Substitutions in a minibinder against Bacteroidota MsrA

The target is peptide methionine sulfoxide reductase MsrA from Bacteroidota, an enzyme that repairs oxidized methionine.

Target sequence: MKRLFLFVLLSTLVFSCANSQQSRGKAAAGKSSALSYPEGVAPVSEIDAPLAGLSKAVFAGGCFWCVEGVFERVEGVEEAISGYAGGTSPSPTYKKVASGVTDYAEAVIVYYDADRVSYDALLTAFFSGHDPTQLNRQGPDVGKQYRSGIYYQNEAEKEAAEAFIKKLDESGRFGKPVVTEVKPLGTFYAAEGYHQDYIVHNPNQPYVVGVSMPKIEKFMKAHPELLKDKYRKP

Starting binder, 75 residues in length: EEYTPEEKRILLAGFVRNASNRTAYVTQMLAKSGNLELLASMLEKHAEFAEDLIAGAGKDDFDFAAHMRRFDQII

This is the structural model for those sequences.
Amino acid sequence: MKRLFLFVLLSTLVFSCANSQQSRGKAAAGKSSALSYPEGVAPVSEIDAPLAGLSKAVFAGGCFWCVEGVFERVEGVEEAISGYAGGTSPSPTYKKVASGVTDYAEAVIVYYDADRVSYDALLTAFFSGHDPTQLNRQGPDVGKQYRSGIYYQNEAEKEAAEAFIKKLDESGRFGKPVVTEVKPLGTFYAAEGYHQDYIVHNPNQPYVVGVSMPKIEKFMKAHPELLKDKYRKP
Amino acid sequence: EEYTPEEKRILLAGFVRNASNRTAYVTQMLAKSGNLELLASMLEKHAEFAEDLIAGAGKDDFDFAAHMRRFDQII
């Protein structure tokens, strides 16, 4: 029975068919459901060849199921991959990261069409989907693995992130200082295959219903202009 | 997948902390939103998990790594 969650059923094939059925008329991401996720952790560079030519951005904002769910709904985002970033050890796994024994954050790498969505729009979505004032935690999830972070690839991303944070602080929007770290991106490790598209595959899971979906719905309500067409209608 | 005794203690402490925090928060959120059937199902699975931990924790053959994997995939 535990093999019922066998990565084939949970991670891709069952929901790939259902997701493919739902999304085939709407998303260039029909190709994202064809993306092959290994069962184990791997550097994302080993799996992202089908996404070549897209821009990339990396964010951490608590549980990566929640962050992935936000970005999956953004128009111009072709793929959002859950994983581990911001650490230095060579072999992050979900077990190690979730236990708090590594310096990795749960994070999402976002592949996007820069002609359809800007980096600033991604920052808007990111900060609408989590509380960036909680140092080394996000809601019920306590530990540095659940920290808020932006992992930039170049000086333009760094400057955009820092300017955005400065505006947030000056506006007083969160009532407390933003504690999001802004650091260079090292290796992004794609998480185990069963984590990918987790909300799609597990819509009735208690954490998804109680934690993930309320955050995502708050973002959708606040920024309907950013949503893919299929998410703009209740 | 061998862990030193110190690594096992650290993993167990992180596991217990996360399990306690998540269960309390998700319980509150499901109750607040009226998802009572889902709440009851979750609490039942957590009780089964706790019973298995209690029954197994004093035994030489208790597989803590497998038990931790079970929690990671509850439901």

At one side of the target's site, K95 and K96 present positive charge next to Y94. Loops contribute V101, P140 and D141, and the stretch from P206 to V211 offers a largely nonpolar surface. The binder meets the site mainly through helix 1, with help from helices 2 and 3. All structures and binding outcomes here come from computed models of the complex rather than from measurement. Each mutant is made from, and compared with, the reference, meaning the best design so far.

1. Y25M in helix 1 and R69D in helix 3 together leave predicted affinity about the same. The binder shifts, and M25 keeps the tyrosine's contact with target P140 while exchanging V211 for G139. D69 forms a salt bridge with target K95, where the arginine had no stable partner. The substitutions may each be neutral or may cancel, and neither is kept.

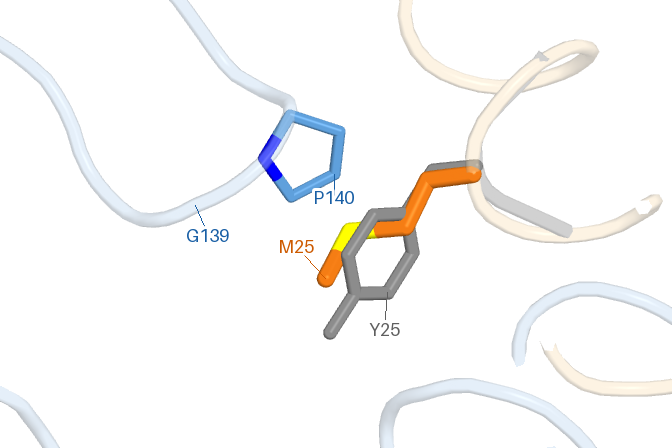
Y25M near target G139 and P140, with the old binder laid onto the new pose, the old side chain gray, the new one orange and target residues blue. Here and below, any dashes link polar atoms that lie close in one sampled model; the discussion ignores those that don't recur across predictions.

2. I75V, at the binder's C-terminus, is expected to enhance affinity greatly. Isoleucine only grazes target Q205 and P206. With valine the binder repositions, and the terminal backbone hydrogen-bonds to Q205 and to the backbone of Y207, although binder R22 loses its hydrogen bond to target Y146. The shorter side chain probably lets the main chain settle closer. This mutant becomes the reference.

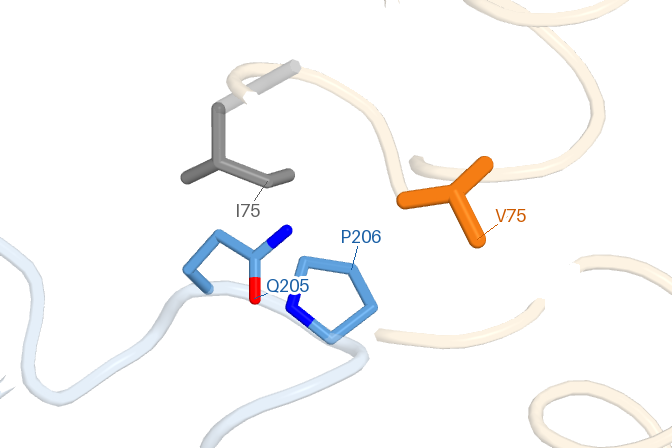
I75V beside target Q205 and P206, with the old binder laid onto the new pose.

3. With N35W, in the loop after helix 1, predicted affinity is far lower. The asparagine just brushes target V209, and the mutant cannot be placed reliably, so there are no new contacts to interpret. The indole may be too bulky for this edge of the interface. N35 stays.

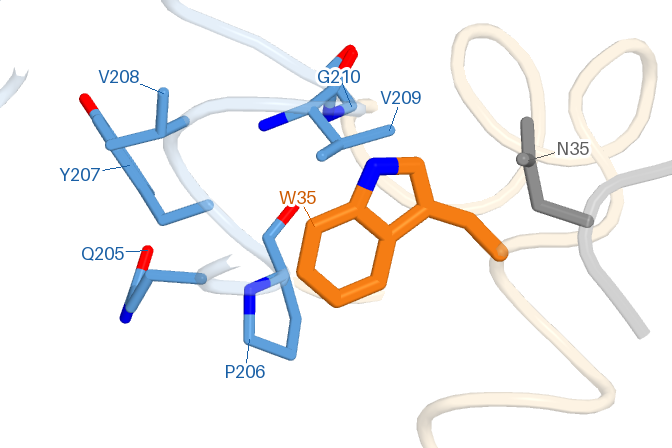
N35W laid onto the earlier design's pose, with target Q205 through G210.

4. Y25F makes little difference to the modelled interaction. The binder moves, but phenylalanine rests against target P140 and V211 as tyrosine does, suggesting that the hydroxyl adds little on this nonpolar patch. The reference is unchanged.

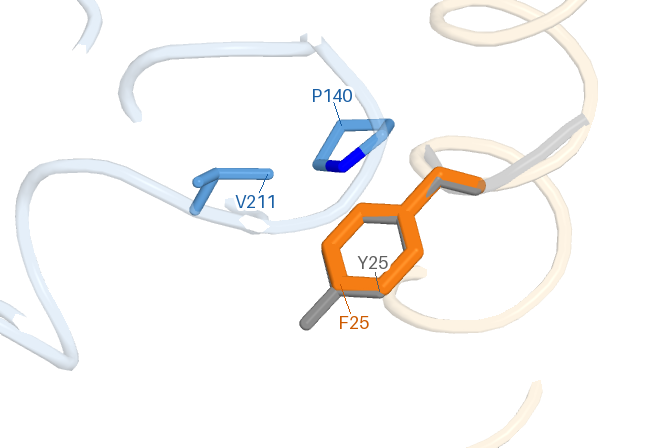
Y25F with target P140 and V211, the old binder overlaid on the new pose.

5. V75S is predicted to diminish binding sharply. The pose changes, and the backbone hydrogen bond to target Y207 survives while the one to Q205 is lost. Since both isoleucine and serine fare much worse, a compact nonpolar side chain seems to position the terminus best. V75 is retained.

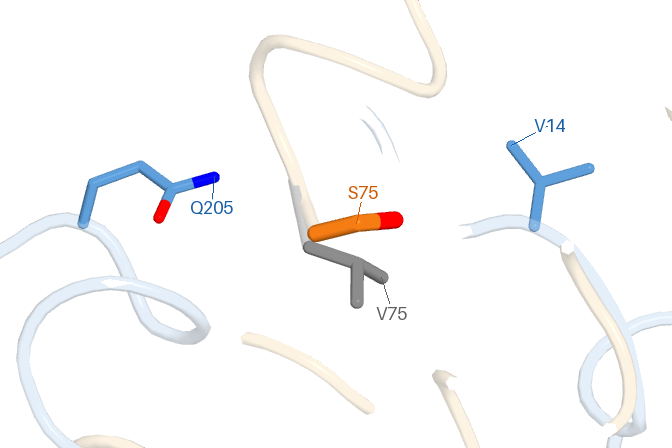
V75S with target V14 and Q205, the old binder overlaid on the new pose.

6. The modelled interaction gets much weaker with L30Q in helix 1. Leucine covers target P206 and V209, whereas the mutant has no well-defined binding mode. A plausible reason is that an amide would shed water here without finding a polar partner. L30 stays.

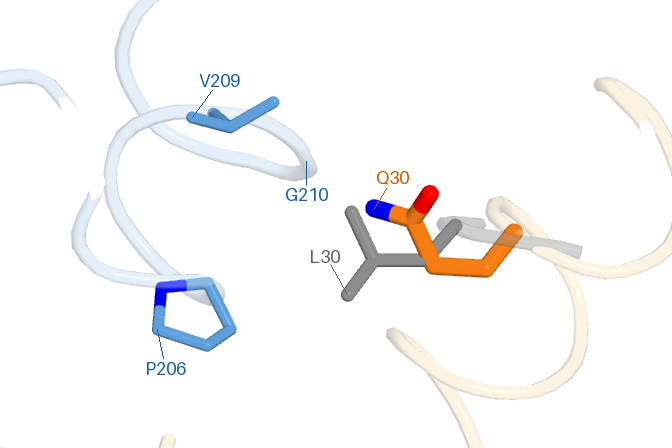
L30Q beside target P206, V209 and G210.

7. Y3E, in the N-terminal loop, is predicted to boost binding substantially. Tyrosine lies against target K95 and K96, while glutamate makes a salt bridge with K95. Binder L11 also gains contact with K95, and binder D72 with target Y194. Complementing the lysine's charge probably helps seat the wider interface. This mutant is the new reference.

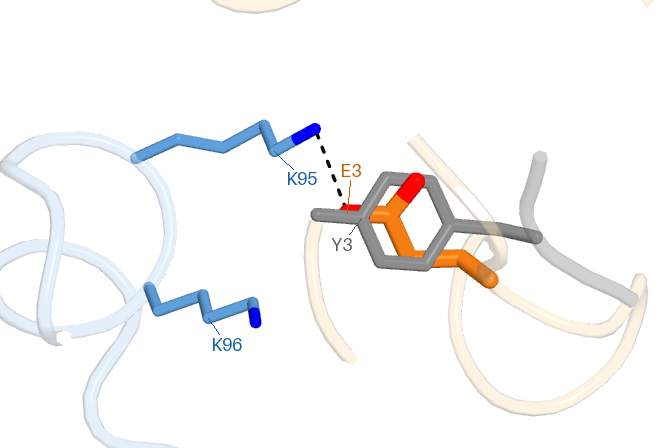
Y3E beside target K95 and K96.

8. N35H is expected to have little effect on affinity. Histidine makes fuller contact with target V209 than asparagine does, without evident benefit. The position apparently accommodates a small polar ring, which fits bulk being the trouble with tryptophan. The substitution is not carried forward.

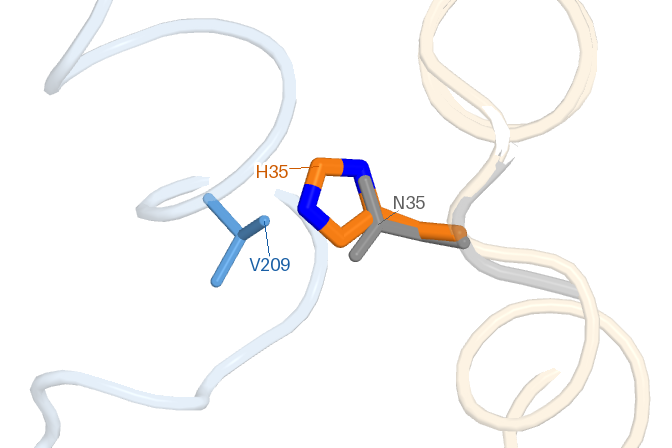
N35H next to target V209.

9. Predicted affinity holds about level with N18Q in helix 1. Asparagine hydrogen-bonds to the backbone of target A98; in a shifted pose, the longer glutamine leans on Y146 instead. One contact may compensate for the other, and the reference keeps N18.

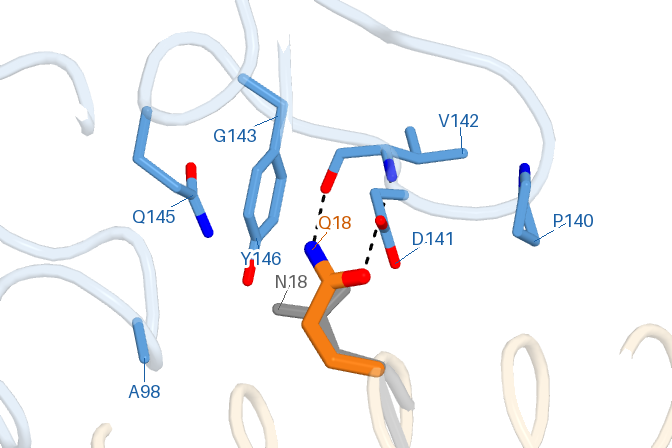
N18Q among target A98, P140 through G143, Q145 and Y146, the old binder overlaid on the new pose.

10. D72V, in helix 3, is expected to reduce affinity. Aspartate sits among target W65, Y94 and Y194 and hydrogen-bonds to both tyrosines. Valine keeps the backbone hydrogen bonds to Y198 and Q205 and extends the packing to H195 and Y198, but cannot make the side-chain bonds. Binder L11 also loses contact with target K95. Extra packing seems a poor exchange for these interactions, and D72 stays.

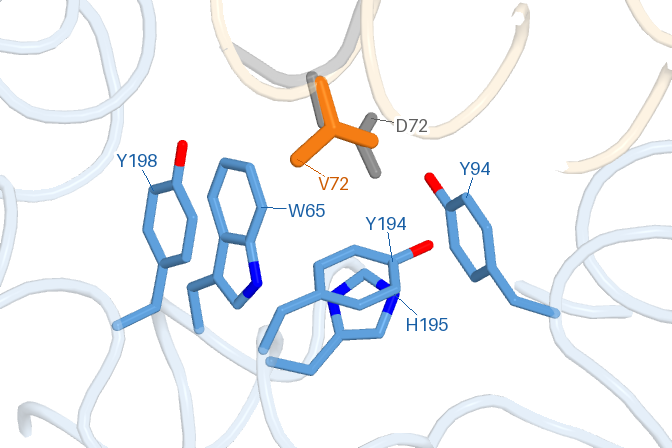
D72V among target W65, Y94, Y194, H195 and Y198, the old binder overlaid on the new pose.

11. With I10A in helix 1 and F64L in helix 3, the modelled interaction gets stronger. Residue 10 remains peripheral, skimming target V101 before and both S99 and V101 after. Leucine at 64 retains the contact with target K95, and neighbouring binder A65 now reaches that lysine too. Smaller side chains may allow a closer fit, though neither substitution can be credited alone. Both enter the reference.

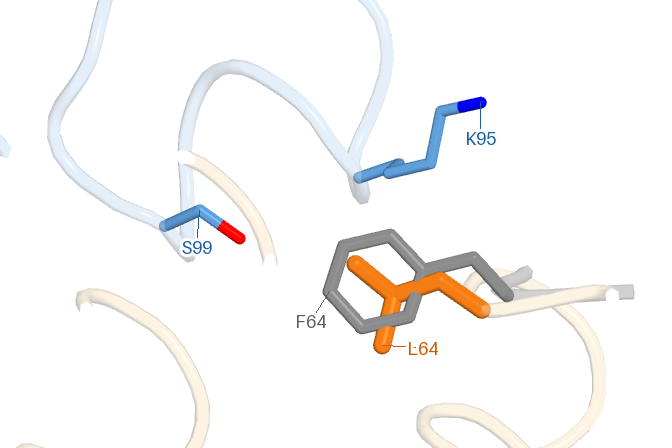
F64L near target K95 and S99.

12. Y25F, made in this newer reference, again leaves predicted binding essentially unchanged. Either ring contacts target P140 and V211, supporting the view that the hydroxyl is dispensable. Y25 remains.

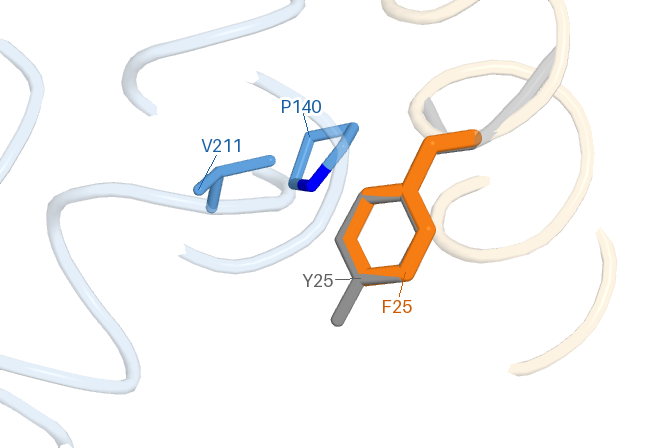
Y25F beside target P140 and V211.

13. Pairing L11M in helix 1 with the loop substitution K59E gives similar predicted affinity. Methionine preserves leucine's contacts with target K95, K96 and V101 and its backbone hydrogen bond to S99. It adds packing against S99, and binder M68 picks up target A98, but these bring no clear gain. Residue 59 has no lasting target contact in either form. Neither substitution is kept.

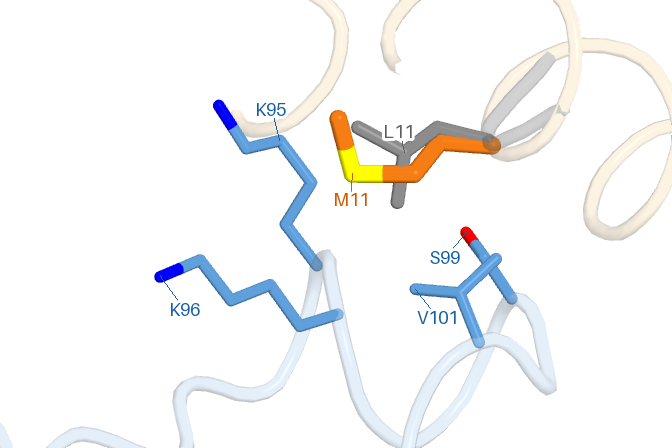
L11M among target K95, K96, S99 and V101.

14. D72K is predicted to diminish binding. Lysine keeps the packing against target W65, Y94 and Y194, adds H195, and retains the backbone hydrogen bonds and a hydrogen bond to Y94. The bond to Y194 disappears, as it does with valine, which suggests that this aromatic pocket favors a short carboxylate able to engage both tyrosines. The reference keeps D72.

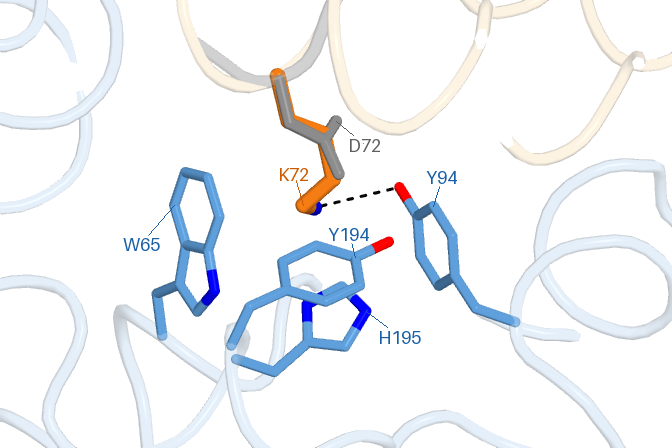
D72K among target W65, Y94, Y194 and H195, the old binder overlaid on the new pose.

15. E3D with L11E leaves the modelled interaction about as strong as before. D3 forms salt bridges with target K95 and K96. E11 also pairs with K95, trades packing against K96 for S99, and keeps the V101 contact and the backbone hydrogen bond. The cost of desolvating another charge may offset the added salt bridges. The reference stands.

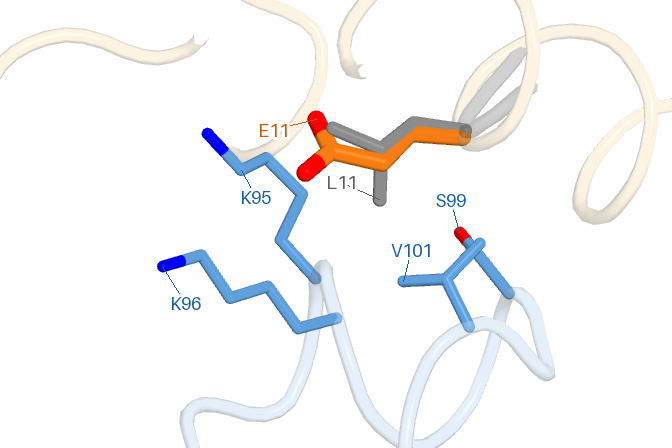
L11E among target K95, K96, S99 and V101.

The best design is mutant 11, which carries Y3E, I10A, F64L and I75V and has far higher predicted affinity than the start.

Final sequence: EEETPEEKRALLAGFVRNASNRTAYVTQMLAKSGNLELLASMLEKHAEFAEDLIAGAGKDDFDLAAHMRRFDQIV

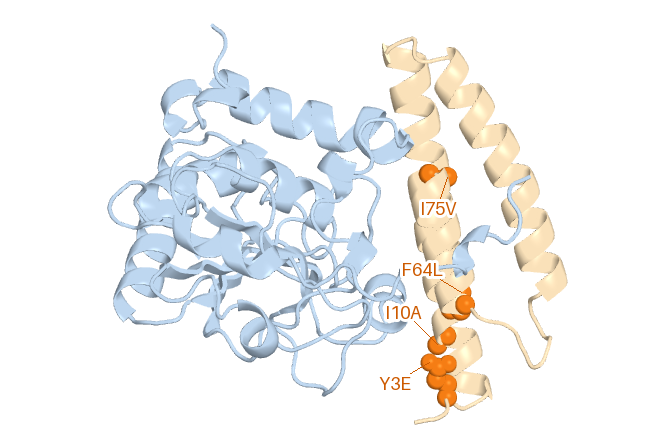
The whole final complex, with the target pale blue, the binder pale orange and side chains that differ from the start as orange spheres.

Against this target, the predictions favor a binder anchored near both ends of its chain. Position 3 should be acidic to meet target K95: glutamate serves well, and aspartate is comparable when accompanied by L11E. At position 75, valine is preferred, with its backbone bonded to target Q205 and Y207. Nearby, position 72 favors aspartate, hydrogen-bonded to target Y94 and Y194.

Between these anchors, the models favor nonpolar cover for target P206 and V209, notably from binder L30. Binder V26, L38 and M42 share that surface and R22 pairs with target D141, though these positions are untested. The smaller A10 and L64 are favored as a pair, while positions 11, 18 and 25 allow some variation.

The predictions argue against glutamine at 30, tryptophan at 35, valine or lysine at 72, and serine or isoleucine at 75. Added contacts alone often leave predicted affinity no higher, so the better guide is whether a side chain's size and polarity match the patch it faces.